Engineer: The target is an arsenate reductase from Gammaproteobacteria: MSLVTLYHNPNCSKSRQTKALLEKKDVTFTTIEYLKTPLSAEEIMDLASLLGVNVRDMTRSGETAYKEQELAKAGNNQLANAIAVSPILLQRPIVVKGNNARICRPPEKVLELLD

The starting binder is a nanobody: QVQLVESGGALVQPGGSLRLSCAASGFTDSIIIMRWYRQAPGKEREWVAAINRNTGFATYEDSVKGRFTISRDDARNTVYLQMNSLKPEDTAVYYCAARVLDPELGRTRLALKSHWGQGTQVTVSS

Computed backbone of the complex, before any changes:
Amino acid sequence: MSLVTLYHNPNCSKSRQTKALLEKKDVTFTTIEYLKTPLSAEEIMDLASLLGVNVRDMTRSGETAYKEQELAKAGNNQLANAIAVSPILLQRPIVVKGNNARICRPPEKVLELLD
Amino acid sequence: QVQLVESGGALVQPGGSLRLSCAASGFTDSIIIMRWYRQAPGKEREWVAAINRNTGFATYEDSVKGRFTISRDDARNTVYLQMNSLKPEDTAVYYCAARVLDPELGRTRLALKSHWGQGTQVTVSS
Repeated sequence: MSLVTLYHNPNCSKSRQTKALLEKKDVTFTTIEYLKTPLSAEEIMDLASLLGVNVRDMTRSGETAYKEQELAKAGNNQLANAIAVSPILLQRPIVVKGNNARICRPPEKVLELLD
Repeated sequence: QVQLVESGGALVQPGGSLRLSCAASGFTDSIIIMRWYRQAPGKEREWVAAINRNTGFATYEDSVKGRFTISRDDARNTVYLQMNSLKPEDTAVYYCAARVLDPELGRTRLALKSHWGQGTQVTVSS
């Protein structure tokens, strides 16, 4: 049995739509509001590996924190640390099922995890 | 219980190459991610490379990108680190780590923990 975890921002429409898809499909899942419960740098690196992306590809480069911390030339380690300190930088929503994950932009990408 | 054994560390000249191996045994189906770390004298252990066991997707620390390649052999439950164009700065003990599902962690987050090998010494010296 694979646990399903949604990394959620309730102020983000795509995050809400992804949650609604999980509910419509009657999926049992855990929700983490990552702005309230920030991920550690190690957890960010785990997500990057599960997603099959570099940390940059899960980082919101349009945020003020991105420019203020001068992250344009940062590597994976520095970006993971930056997201841990400034969780607004995390791209969302992310859904994890077992050893697979998706950035659900568009929200329908969550369906790729559900058989 | 996952067990990891590294091998392949040696003394090499600058510009040389080495291939490190990390053989996994035990409950290897619980392994999600394999990583290489290194620790130079007087420095903190640092992440070097990672590979997703399921997809084979690899990521690298910037200072080794283009010179090091992590790969896997699923039939042998082994990951490799091919290190080319070695520099004195690459001198370190290299550690293999497996990120495995930890059933004792709570339901509120991704529940992975590390299992570590014993390390293998790489020395790059002229």

Where do they meet?

Analyst: Every structure and binding effect here is computed, not measured. Numbering runs sequentially along each chain, without an antibody scheme. The site centres on a target helix bearing acidic Glu42, Glu43 and Asp46, then Ser49 and Leu50, with strand residues Thr5, Thr30 and Val96 nearby. The binder's Arg35 and Arg99 form salt bridges with Glu42 and Asp46, and its Arg109 pairs with Glu43.

Engineer: Does Thr59Tyr, in the binder's CDR2, help or hurt?

Analyst: It is predicted to hurt. Threonine grazes target Val53, Asn54 and Asn76. Tyrosine rests against Ala48, Ser49 and Val53 and hydrogen-bonds to Ser49's backbone, so the contacts leave the decline unexplained.

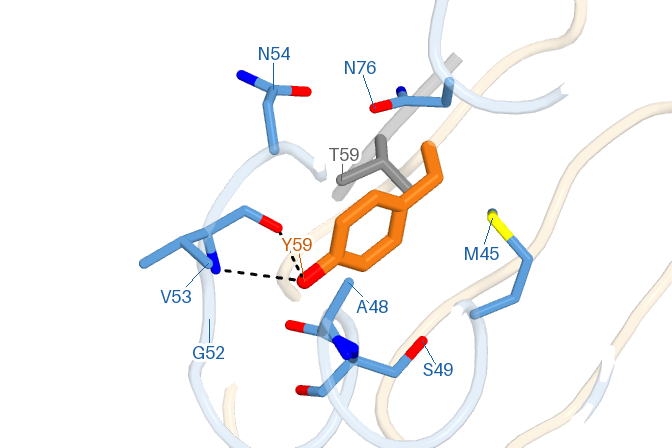
Thr59Tyr near target Ala48, Ser49 and Val53, with the old side chain gray, the new one orange and target residues blue. Only one of the repeated predictions is pictured each time, with dashes for its possible hydrogen bonds; the description keeps to bonds found in a majority of the models.

Engineer: Is Arg99Tyr, in CDR3, a gain, a loss or neutral?

Analyst: A large predicted loss. Arginine pairs with target Glu42 and Asp46, while the tyrosine candidate cannot be placed reliably. Those acids probably need a positive charge here.

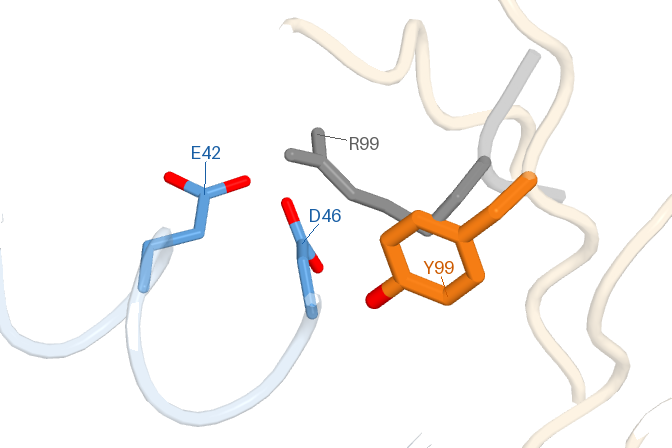
Arg99Tyr with target Glu42 and Asp46.

Engineer: How would you label Thr108Tyr, also in CDR3?

Analyst: Strongly beneficial in the prediction, and it becomes the running best. Threonine only brushes target Thr30 and Ile32, whereas tyrosine's backbone hydrogen-bonds to Thr30. Binder Leu110 gains a backbone bond to target Thr5 and packing against Val96, and binder Arg35 bonds to target Glu42's backbone. The loop seems to settle better along the strands.

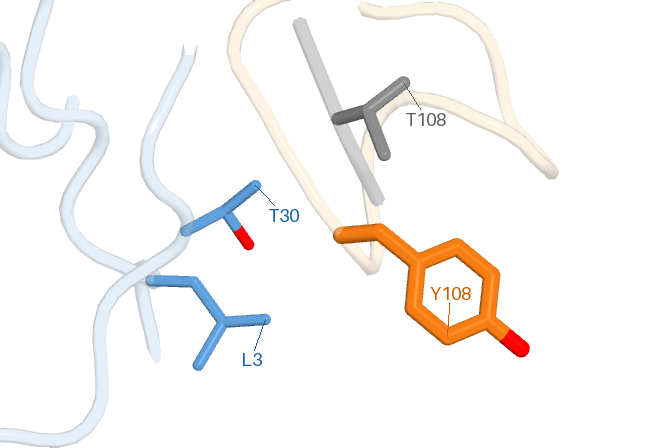
Thr108Tyr near target Leu3 and Thr30, with the old binder overlaid on the new pose.

Engineer: True or false: Tyr108Asn would outperform the running best.

Analyst: False, it is expected to underperform. Asparagine touches target Thr30 without the backbone bond, and binder Leu110 loses target Thr5 and Val96. That suggests this side chain influences how the loop sits.

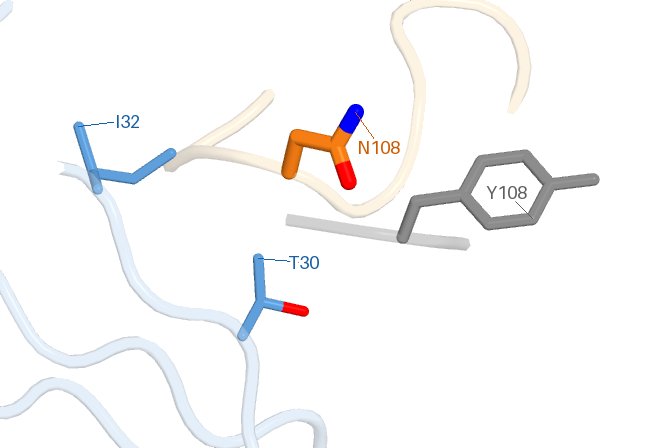
Tyr108Asn near target Thr30 and Ile32, with the old binder overlaid on the new pose.

Engineer: Does Leu112Lys, further along CDR3, help or hurt?

Analyst: It hurts predicted binding. Leucine lies against target Asp46; lysine finds no lasting partner despite the nearby acids. The loop's backbone bonds to target Thr30 and Thr5 also disappear, so leucine may brace it.

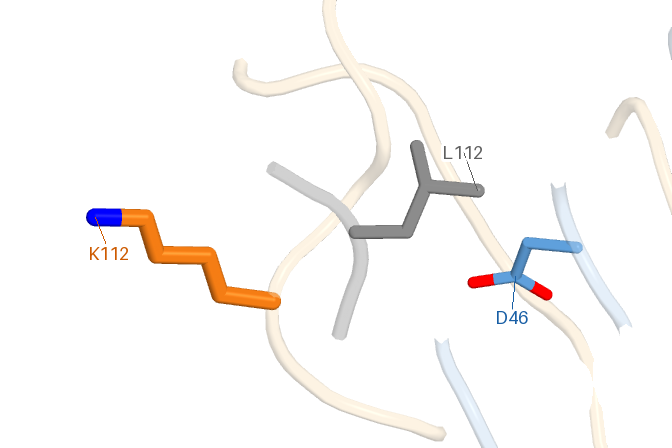
Leu112Lys with target Asp46.

Engineer: Gain, loss or neutral for Ile33Thr, in CDR1?

Analyst: A computed loss. Isoleucine covers target Asp46 and Ser49, while threonine reaches only Ser49. Binder Ile32 picks up target Leu50, but that apparently cannot replace the larger side chain's coverage of the helix.

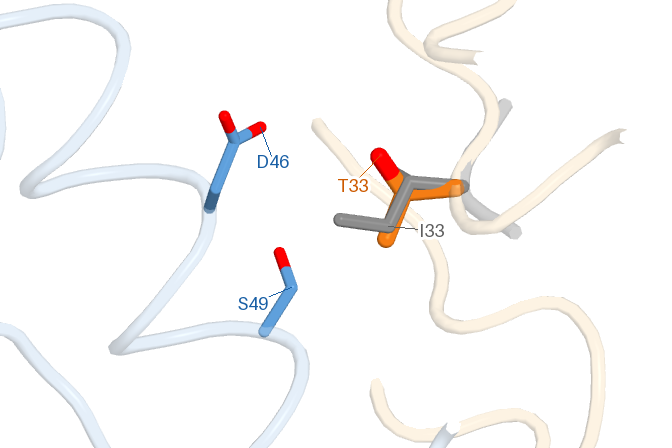
Ile33Thr with target Asp46 and Ser49.

Engineer: Which label fits Arg109Asn, in CDR3?

Analyst: Detrimental, as modelled. In the running best, arginine leans on target Thr30. Asparagine merely skims target Thr5, Tyr7 and Ile32, and binder Leu110 loses its backbone bond to Thr5.

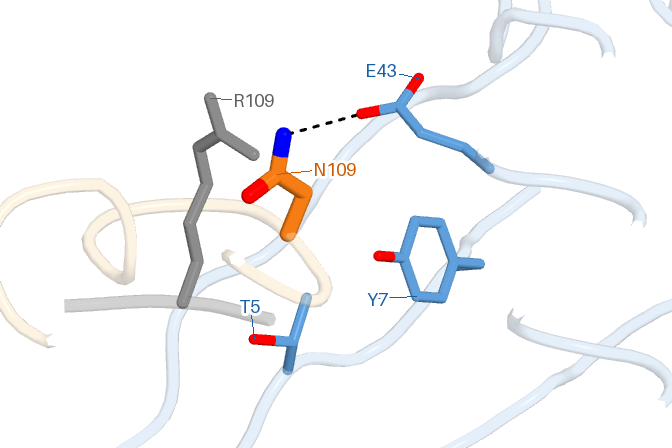
Arg109Asn near target Thr5, Tyr7 and Glu43, with the old binder overlaid on the new pose.

Engineer: Would Arg109Ser beat the running best?

Analyst: No, it is predicted to fall behind. Serine trades the contact with target Thr30 for a backbone bond to Thr5. Binder Tyr108 and Leu110 lose their backbone bonds, and Leu110 shifts from target Leu50 to Glu43 and Leu47, apparently a poorer arrangement.

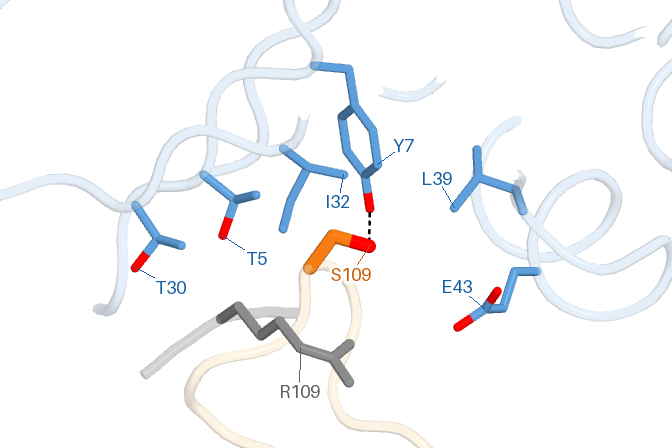
Arg109Ser with target Thr5, Thr30 and Glu43.

Engineer: Does Tyr108Leu help or hurt?

Analyst: It is expected to hurt. Leucine only grazes target Leu3, Thr30 and Ile32, without tyrosine's backbone bond to Thr30. Binder Arg35 also loses its bond to target Glu42's backbone. Hydrophobic bulk alone seems insufficient here.

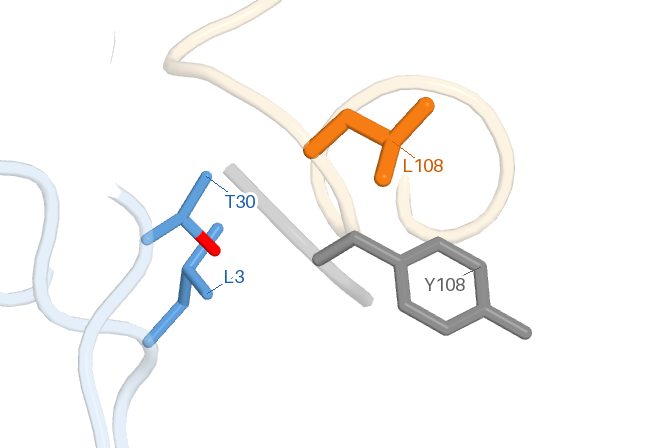
Tyr108Leu with target Leu3 and Thr30.

Engineer: Is Arg109Val a gain, a loss or neutral?

Analyst: A large loss in the prediction. Valine meets target Val96 instead of Thr30, and binder Tyr108 and Leu110 lose their backbone bonds. Asparagine, serine and valine all break Leu110's bond to target Thr5, so the long arginine may keep the loop aligned.

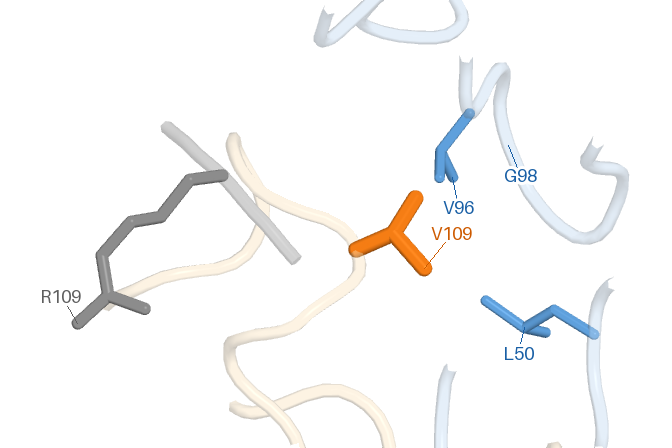
Arg109Val near target Leu50, Val96 and Gly98, with the old binder overlaid on the new pose.

Engineer: What label goes on Leu110Tyr, next along the loop?

Analyst: Beneficial, as computed, and it joins Tyr108 in the running best. Tyrosine keeps leucine's backbone bond to target Thr5 and its packing against Leu50 and Val96, while binder Asn54 stops resting on target Asn99. The larger ring may fill this hydrophobic patch better, though no new contact accounts for the gain.

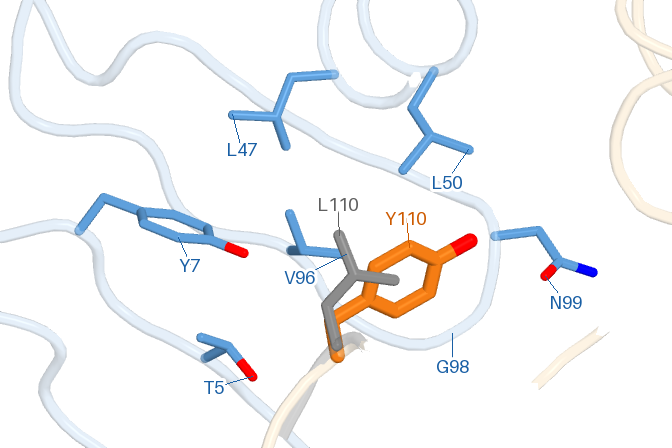
Leu110Tyr with target Thr5, Leu50 and Val96.

Engineer: True or false: Ile32Leu, in the binder's CDR1, would outperform the running best.

Analyst: False, it is predicted to underperform. Both isomers sit against target Asn99, and binder Tyr110 even adds packing against target Thr5. The contacts do not explain the decline.

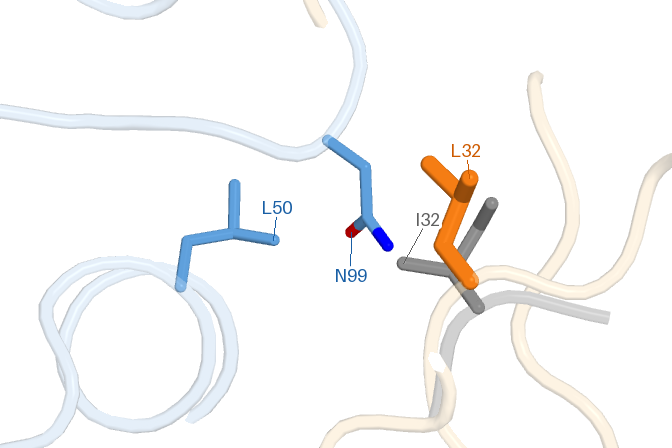
Ile32Leu with target Leu50 and Asn99.

Engineer: Does Ser114Tyr, near the end of CDR3, help or hurt?

Analyst: It hurts predicted binding badly. Serine hardly reaches target Glu42. Tyrosine presses against it and hydrogen-bonds to it, and binder Tyr37 bonds to it too, but binder Arg99 loses its packing and salt bridge there. The new bonds are probably a poor exchange for that charge pair.

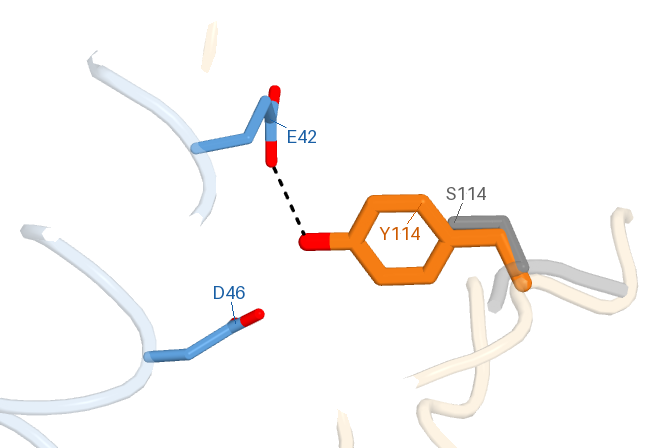
Ser114Tyr with target Glu42 and Asp46.

Engineer: Gain, loss or neutral for Arg35Tyr, in CDR1?

Analyst: About neutral, as modelled, so the swap is not kept. The salt bridges to target Glu42 and Asp46 give way to packing against Met45 and hydrogen bonds to Asp46's side chain and backbone. A positive charge seems dispensable here, unlike at binder position 99.

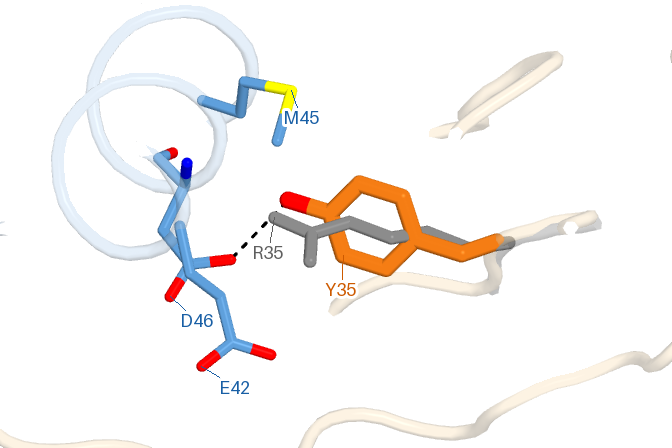
Arg35Tyr with target Glu42, Met45 and Asp46.

Engineer: How would you label Tyr108Lys?

Analyst: Roughly neutral in the prediction, and tyrosine stays. Lysine preserves the backbone bond to target Thr30 that threonine, asparagine and leucine lack. A long side chain with a polar tip may be what supports that bond, with or without a ring.

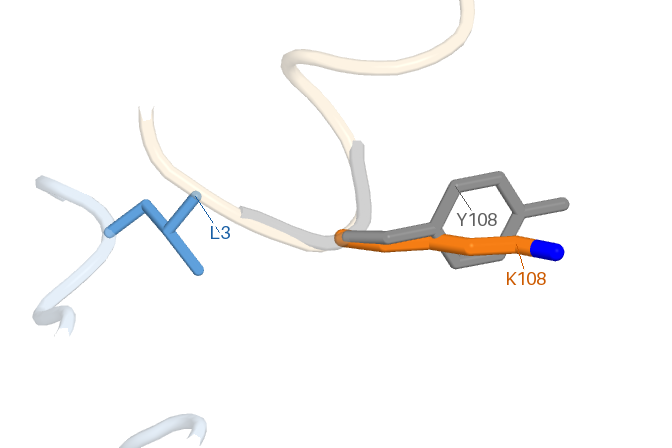
Tyr108Lys with target Leu3.

Engineer: Would Arg35Ile beat the running best?

Analyst: Yes, it is expected to outperform it, and the swap is carried forward. Isoleucine gives up both salt bridges and only brushes target Asp46. However, binder Tyr37 now hydrogen-bonds to target Glu42, and binder Arg99 lies against Asp46. A smaller side chain than arginine or tyrosine may leave those neighbours room to engage the acids.

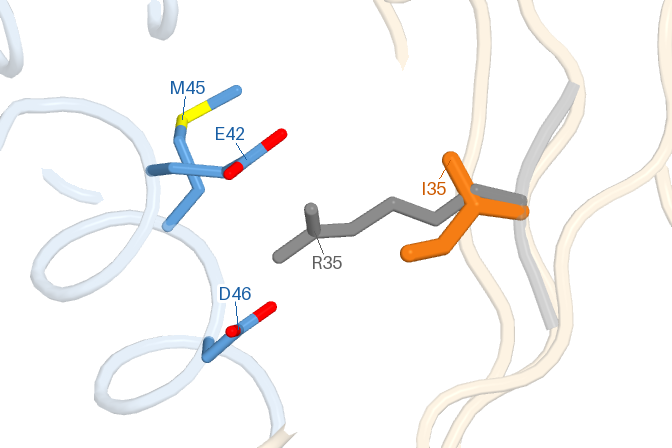
Arg35Ile with target Glu42, Met45 and Asp46.

Engineer: Does Leu101Pro, in CDR3, help or hurt?

Analyst: Neither: predicted binding is about the same, and leucine stays. Neither residue holds a lasting contact with the target. Binder Tyr37's bond to target Glu42 and binder Arg99's packing against Asp46 vanish at no evident cost, which cautions against crediting them alone for the Arg35Ile gain.

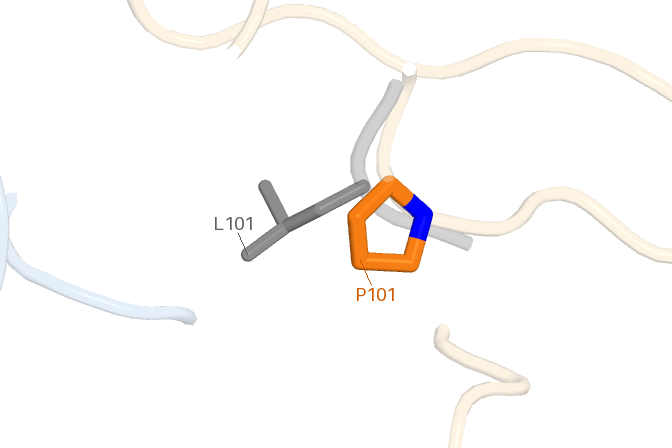
Leu101Pro, with no target residue close enough to be drawn.

Engineer: Which candidate is best overall?

Analyst: Arg35Ile+Thr108Tyr+Leu110Tyr. It is predicted to bind far better than the start, with a confidently modelled interface. Its sequence is: QVQLVESGGALVQPGGSLRLSCAASGFTDSIIIMIWYRQAPGKEREWVAAINRNTGFATYEDSVKGRFTISRDDARNTVYLQMNSLKPEDTAVYYCAARVLDPELGRYRYALKSHWGQGTQVTVSS

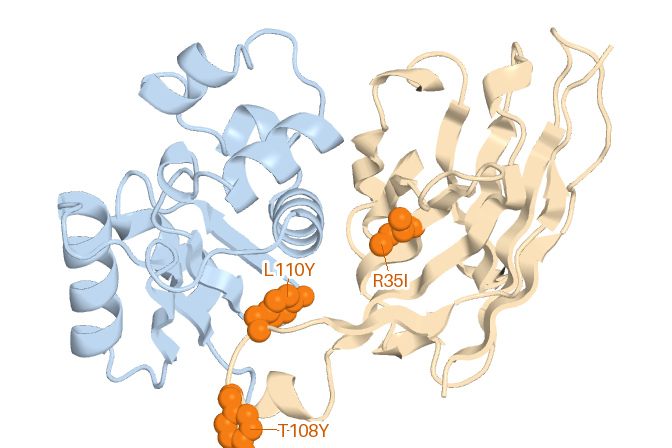
The whole final complex, with the target pale blue, the binder pale orange and the side chains of Arg35Ile+Thr108Tyr+Leu110Tyr as orange spheres.

Engineer: What does this target want from a binder?

Analyst: At the helix, the predictions favor binder Arg99 paired with target Glu42 and Asp46, hydrophobic binder Ile33 and Leu112 against Asp46, and isoleucine rather than another arginine at binder position 35.

Along the strands, they favor CDR3 backbone bonds to target Thr30 and Thr5. In the binder, that goes with tyrosine or lysine at 108, arginine at 109, which pairs with target Glu43 in the final model, and tyrosine at 110 over target Leu50 and Val96. Binder Trp47, Asn52, Phe57 and Tyr60 also line the interface, though no swap tests them.

The predictions argue against shortening binder Arg109, putting threonine at 33 or lysine at 112, replacing Ile32 with leucine, and placing tyrosine at 59, 99 or 114. Extra contacts alone do not ensure better predicted binding, especially when they cost Arg99 a salt bridge.